Designing a minibinder against a ribonuclease HI family protein

The target is a ribonuclease HI family protein from Mesoaciditogaceae, possibly a single domain of it: MLNVSDEILIRTDGGSNPNPGNAGCAFTVEQEGKLLCAHCEYVGIKTNNQAEYMALIMAIEYVKSNSMLKKKDILVLSDSQLLVNQMNGEYKVKSEEIKILWSKVMKLIAGMSVTFKWISRDENHVSDFLVRFVRGEKHLE

The starting binder is: DEEERRAREKFEELKRIVKEFKESEESEEARELYRELEYLLEILAGIESYKSISRLIDRAINRARAVRRRQ

In silico complex, binder last:
């Protein structure tokens, strides 16, 4: 499969409650309808937007670590309109904290074929679940 | 691959733990976790490589054990 069906689908989510507060990040990686990876991680006290970017960084780092994946066409699906619009150049990145994360993503994806699309929260329910799951661990603070 | 085999064994352990939750005394916390773990198992069904989700499996097992101890 060397066309659209060969595309790598990444779904990401990140969030905190309260904002800022205890934050979780999650991503999944799929190819041809098969799940290749699922990950979630507690990331300490962060804003929602920081967590969204950190989840994306983790997902790209995963793909880059795999020689079979990093050369493929990659579609990133996120329910964060801010992140998607910032990565697509539609919104400026003014926050210094977010600019650091945004710049890291830009450096990581250099030389890769990555597209960013917005999806609804209902379409991202697995990633959303994984964020909530990791934030529910007893040792989260 | 030894790492893959160990991860698969942990996944089977998680499945056993979920069955035990179904049979156990049910606090609201335990019922909520049972629903979450069932969904997690459904998400992870068909995973190509268990070692890619090994940390997630560990987290799930540890949380289930912690909730069980509170019953």
């Amino acid at each position: 499969m060397l066309n659209v069906s060969d595309e790598i689908l990444i779904r990401t989510d990140g969030g905190s409650n309260p904002n800022p507060g205890n934050a979780g990040c999650a991503f999944t990686v799929e190819q041809e309808g098969k799940l290749l990876c699922a990950h979630c991680e507690y990331v300490g006290i962060k804003t929602n937007n920081q967590a969204e970017y950190m989840a994306l960084i983790m997902a790209i780092e995963y793909v880059k670590s795999n020689s079979m994946l990093k050369k493929k066409d990659i579609l990133v699906l996120s329910d964060s309109q801010l992140l998607v619009n910032q990565m697509n150049g539609e919104y400026k990145v003014k926050s210094e904290e977010i600019k650091i994360l945004w710049s890291k993503v830009m450096k990581l994806i250099a030389g890769m074929s990555v597209t960013f699309k917005w999806i609804s929260r209902d379409e991202n329910h697995v990633s959303d679940f994984l964020v909530r799951f990791v934030r529910g661990e007893k040792h989260l603070e | 691959d030894e790492e893959e085999r160990r991860a698969r064994e942990k996944f089977e352990e998680l499945k056993r733990i979920v069955k035990e939750f179904k049979e156990s005394e049910e606090s609201e916390e335990a019922r909520e976790l049972y629903r979450e773990l069932e969904y997690l198992l459904e998400i992870l069904a068909g995973i190509e490589s268990y070692k890619s989700i090994s940390r997630l499996i560990d987290r799930a097992i540890n949380r289930a054990r912690a909730v069980r101890r509170r019953q």

All structures and outcomes here are computed predictions, and experiments could show otherwise.

1. What does A45G do in the binder's second helix? The variant is about level with the start by the score. Neither alanine nor glycine keeps steady contact with the target, and the start remains the running best.

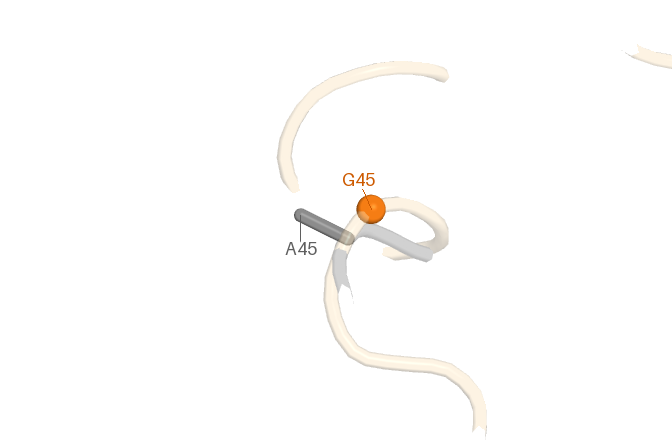
A45G, with no target residue close enough to draw; close-ups show old side chains in gray, new ones in orange and target residues in blue. In every panel, a dashed line is a polar contact in that particular model; the description keeps to bonds found in a majority of the models.

2. How do L37F, L56K and R63Y fare together? They are expected to reduce affinity greatly and are dropped. The binder shifts: positions 37 and 63 leave target F133 for F129, while K56 abandons target A38 and L130 for F133, V134 and G136. A charge may be unwelcome where leucine met nonpolar side chains, though any of these changes could be responsible.

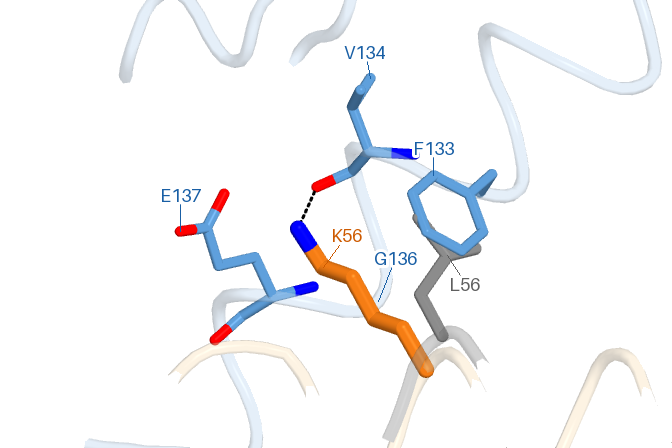
L56K near target F133, V134, G136 and E137, with the old binder laid onto the new pose.

3. What about E36Y, L44M, I47L and R55N? This variant is far inferior by the score. Binder Y36 keeps target F129 but loses F133, and positions 44 and 55 give up their faint contacts. Although L47 in the binder's loop adds target C37, binder L56 loses target L130 and R59 loses its hydrogen bond to the target's C40 backbone. The start stays.

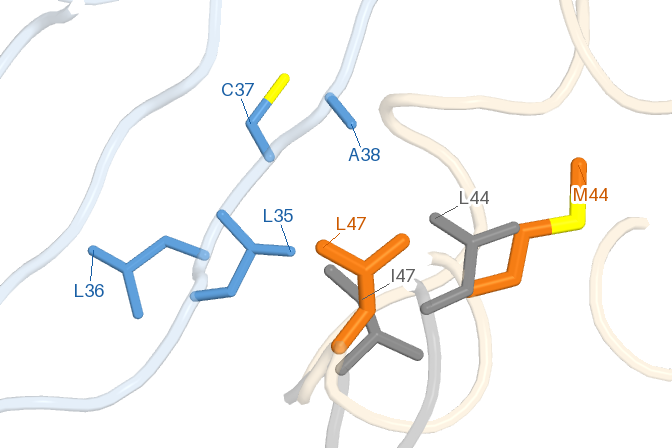
I47L and L44M beside target L35, L36, C37 and A38.

4. Where do L44Q, I47V and R55V lead? A large reduction in affinity is expected, so none is kept. Binder I47 lay against target L35 and L36, but the shorter valine reaches only L35. Binder E48 and S52 also lose packing on this target strand, suggesting a looser fit along it.

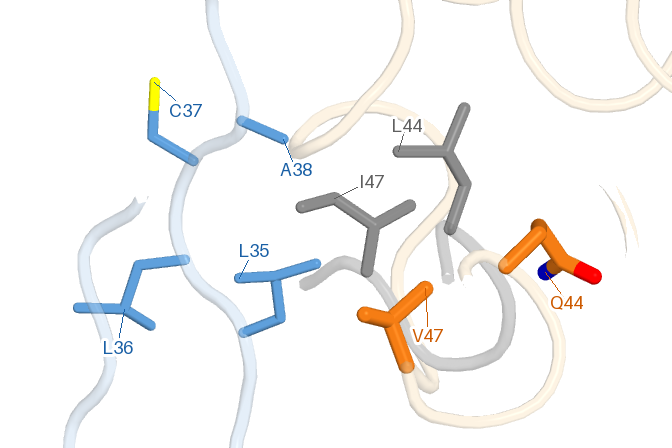
I47V and L44Q beside target L35, L36, C37 and A38.

5. What happens with E36F, I43Y and I47V? The variant is inferior by the score and is set aside. Binder Y43 trades target F129 for T28, L35 and a hydrogen bond to E30, while V47 again misses target L36. Binder positions 36, 37 and 40 all lose target F133, which L33 picks up, perhaps too little to compensate.

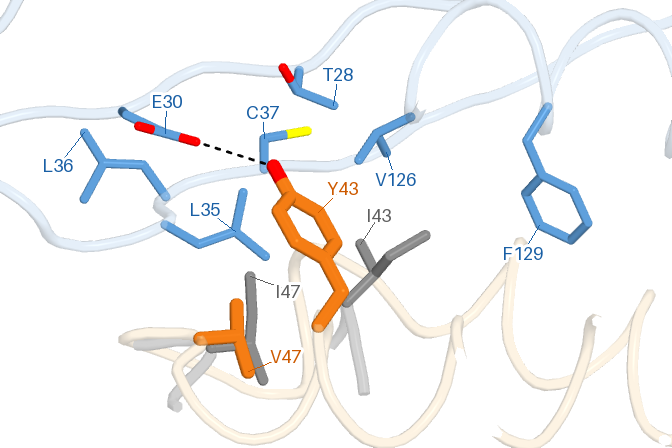
I43Y and I47V with target T28, E30, L35, L36, C37, V126 and F129.

6. How does the binder respond to Y39M, R55L, R63F and R70W? By the score, it becomes far inferior to the start, which stays. Binder M39 still meets target F129, and both new rings reach target L140. However, phenylalanine cannot make the side-chain hydrogen bond that R63 offered the target's F133 backbone, and L55 loses a faint contact with target H39.

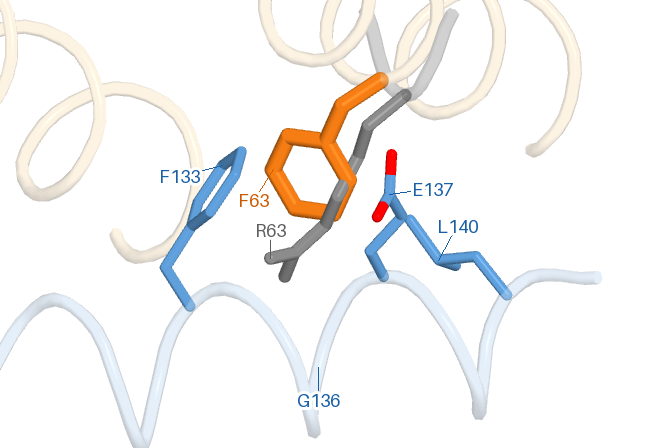
R63F near target F133, G136, E137 and L140.

7. What does L37V do alone? It is expected to reduce affinity and is not kept. Binder L37 rested against target F133, which the shorter valine only grazes. Reach toward this ring appears to matter here, although valine is also less suited to a helix.

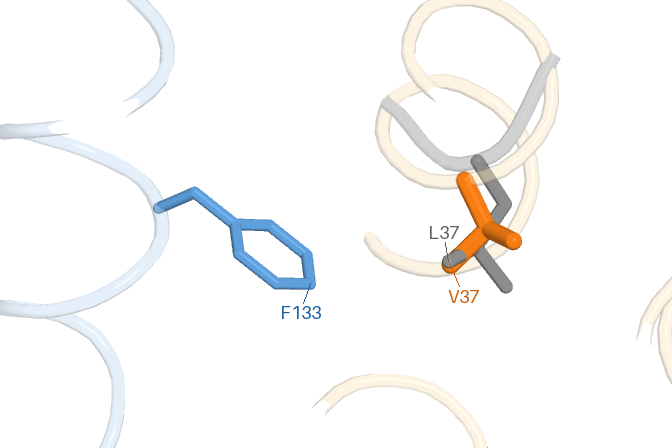
L37V beside target F133.

8. And E48A, in the binder's loop? Expected affinity is essentially unchanged, so the start stays. Alanine keeps the backbone hydrogen bond with target L35 and the contact with L36, and also touches K34. Backbone pairing needs no glutamate, which probably explains the tolerance.

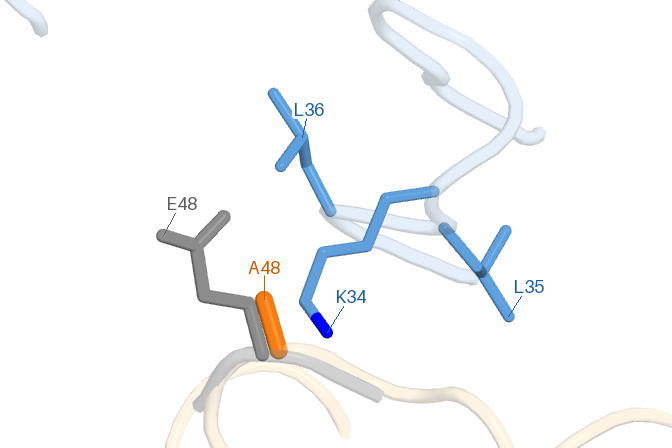
E48A with target K34, L35 and L36.

9. What comes of L33S, L44E, E48Y and A60S? The variant is far inferior by the score and is discarded. It has no reliably predicted placement on the target, so contacts cannot explain the result. Making three nonpolar helix positions polar might weaken the binder's own fold.

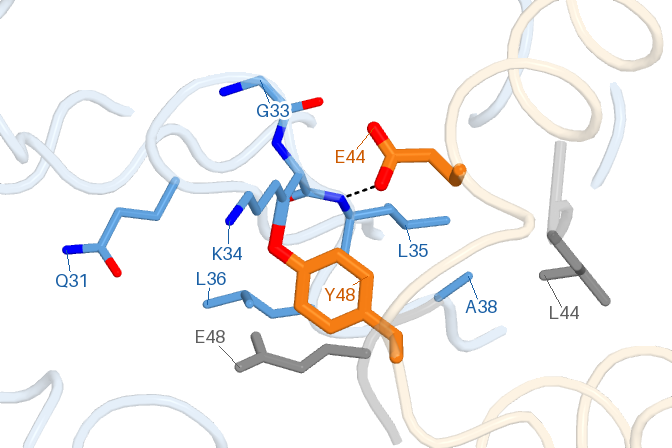
E48Y and L44E with target Q31, G33, K34, L35, L36 and A38.

10. How do L33F, E36K and R63F compare with the start? They are expected to reduce affinity and are left behind. Binder positions 33 and 36 lose touch with target F133. F63 lies against target F133, G136, E137 and L140, but again lacks arginine's hydrogen bond, and binder L56 loses target L130.

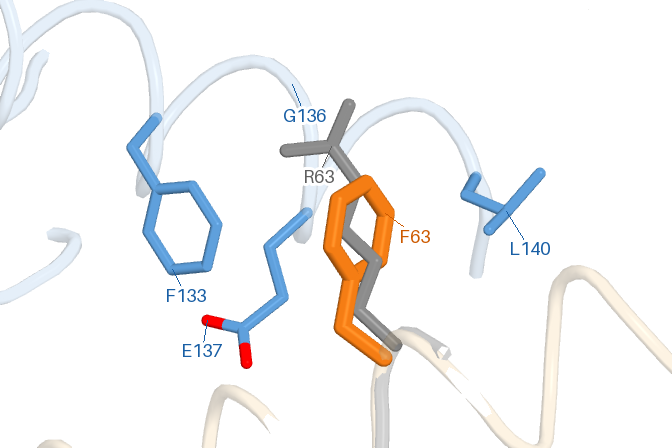
R63F against target F133, G136, E137 and L140.

11. What is the effect of I47L, E48K and R63E? Affinity is expected to fall sharply, and the start stays. Binder K48 loses the backbone pairing with target L35 and sits near the target's K34, where positive charges probably repel. Binder E63 touches target F133 without hydrogen bonding, and S52 loses its hold on the target strand.

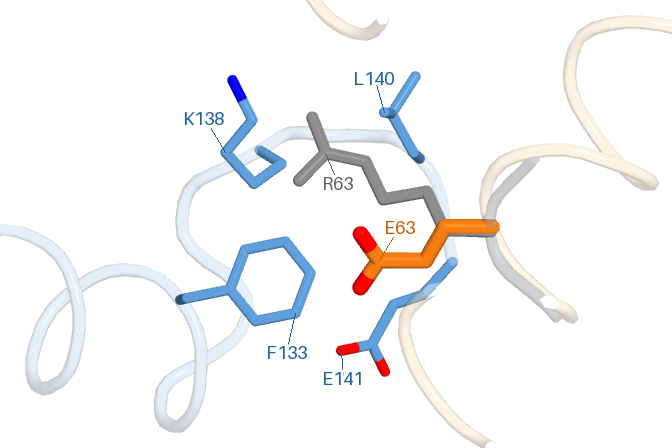
R63E near target F133, K138, L140 and E141, with the old binder laid onto the new pose.

12. What does R59I do in the binder's third helix? It is expected to enhance affinity and becomes the running best. Arginine made a salt bridge with target E137 and a hydrogen bond to the target's C40 backbone. Isoleucine gives these up and lies against target F133 and E137. Nonpolar packing apparently outweighs the polar bonds in this setting.

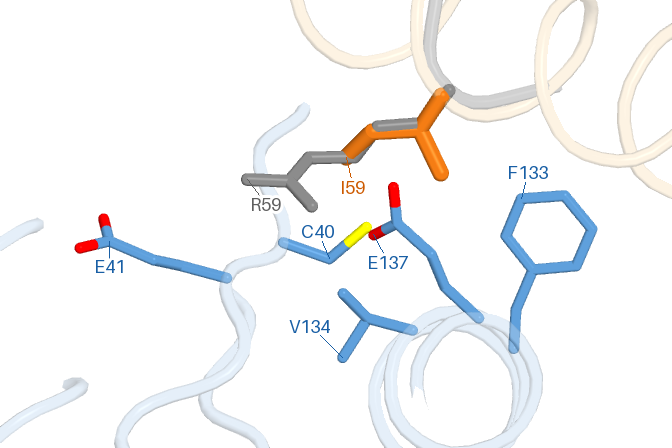
R59I with target C40, E41, F133, V134 and E137.

13. How do Y39E, I59K and N62R fare on that design? The variant is inferior by the score, so the running best stands. Binder E39 keeps target F129 and hydrogen bonds to H125, while R62 forms a salt bridge with target E137. Binder K59 touches E137 without such a bridge, and positions 59, 60 and 63 lose packing on target F133, possibly outweighing the gains.

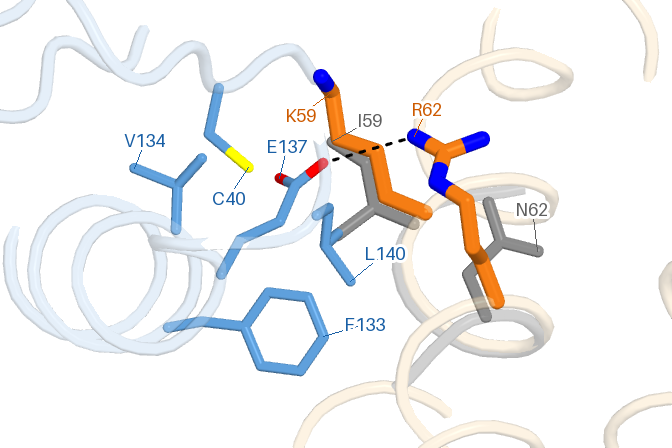
I59K and N62R with target C40, F133, V134, E137 and L140.

14. What follows from E36Q, Y50P and S54I? The variant is superior by the score, and all three are carried forward. Binder Q36 covers target F129 and F133 as glutamate did, while P50 and I54 make no steady contact. Nearby, binder S49 gains backbone pairing with target L36, S52 moves its hydrogen bond from target L36 to A38, and R55 bonds to target H39. The changes may reposition the start of the third helix, though none is tested alone.

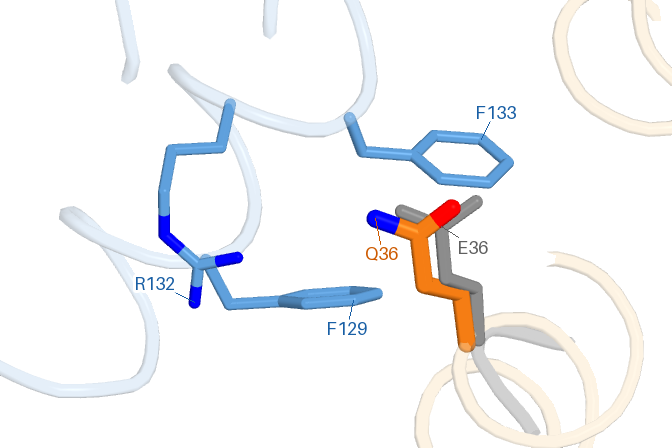
E36Q beside target F129, R132 and F133.

15. What about L40I, R55M and N62M? They are expected to reduce affinity and are dropped. Binder I40 still meets target F129 and F133, and M62 rests on target E137. Methionine at 55, however, cannot replace arginine's hydrogen bonds to target H39 and the C40 backbone, a plausible cost. Binder L56 also loses target A38.

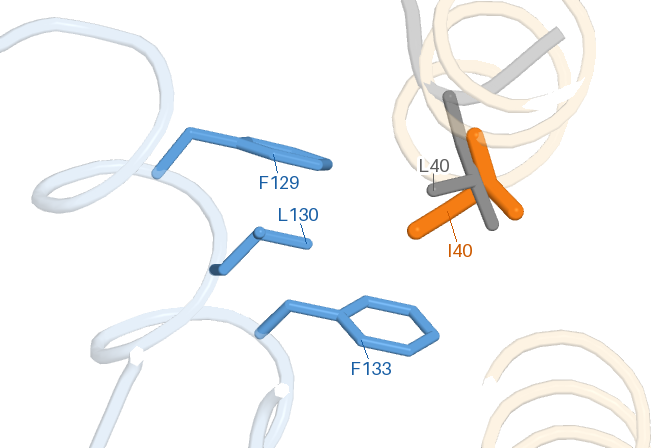
L40I with target F129, L130 and F133.

16. How do Y39E, I43L, I59K and A64I do together? By the score, the variant is superior and becomes the running best. Binder E39 keeps target F129, L43 trades F129 for L130 while retaining V126, and I64 makes no steady contact. Binder K59 now touches target C40 and V134 and forms a salt bridge with E137, although positions 37, 59, 60 and 63 lose packing on target F133. Y39E and I59K also appeared in variant 13, so their value seems to depend on the surrounding residues.

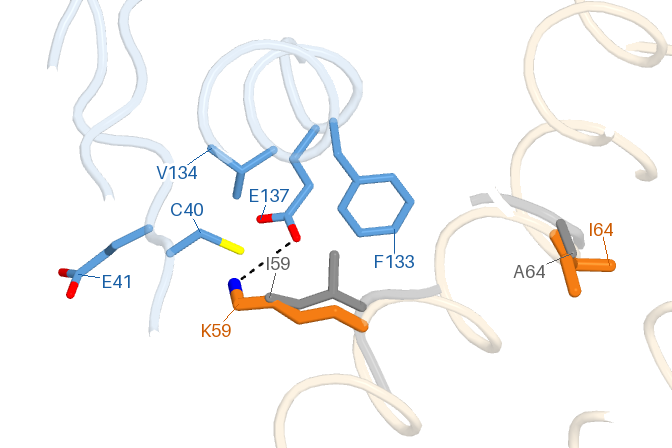
I59K and A64I with target C40, E41, F133, V134 and E137.

17. What do Q36Y, L40M, S49E and R63L bring? The variant is far inferior by the score and is not kept. Binder Y36 adds a hydrogen bond to target R132, E49 adds one to target Y62, and M40 retains target F129 and F133. Binder L63 keeps its packing but loses arginine's hydrogen bonds to the target's F133 and G136 backbone, a possible cause despite the added contacts.

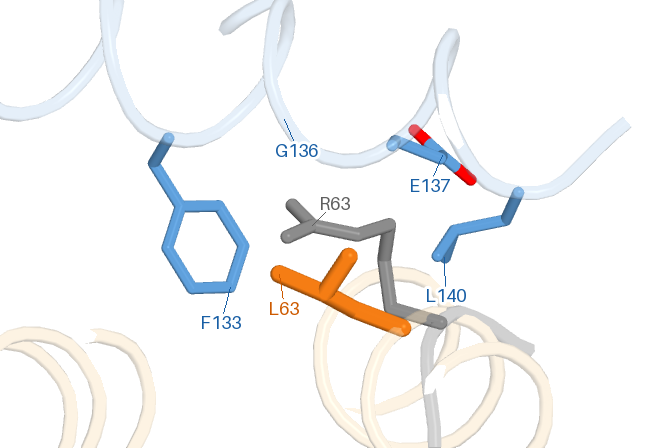
R63L near target F133, G136, E137 and L140.

The best design overall is variant 16, far superior to the start by the score and with a confidently predicted interface: DEEERRAREKFEELKRIVKEFKESEESEEARELYRQLEELLELLAGIESPKSIIRLIDKAINRIRAVRRRQ

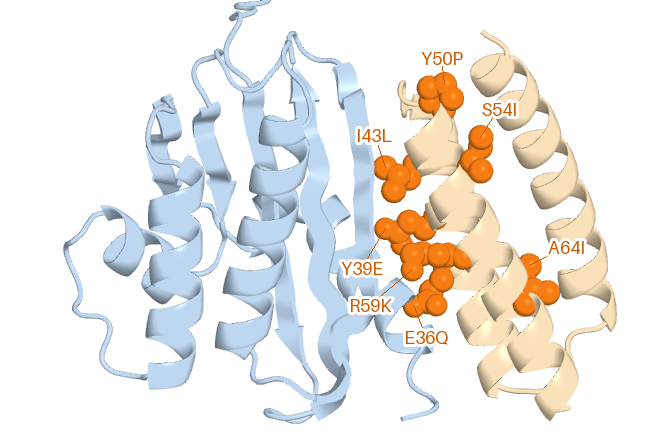
The final complex, with the target pale blue, the binder pale orange and side chains that differ from the start as orange spheres.

The predictions favor a binder that covers the target's nonpolar helix face and hydrogen bonds along its neighboring strand. On the helix, binder Q36 and L40 cover target F129 and F133, E39 adds to F129, and L43 meets V126 and L130. Along the strand, binder I47 and L56 supply aliphatic packing on target L35 and A38, positions 48 and 49 pair through their backbones, and S52 bonds to the target's A38 backbone.

The third helix favors long hydrogen-bond donors: R55 for target H39, C40 and E41, and R63 for the target's F133 and G136 backbone. Binder position 59 can use isoleucine against target F133 or, in the right surroundings, lysine paired with target E137.

The predictions disfavor shortening binder L37 to valine. On weaker evidence, since these changes came in groups, they also argue against replacing binder I47, R55 or R63, putting an aromatic ring at 36, or placing lysine at 48 or 56.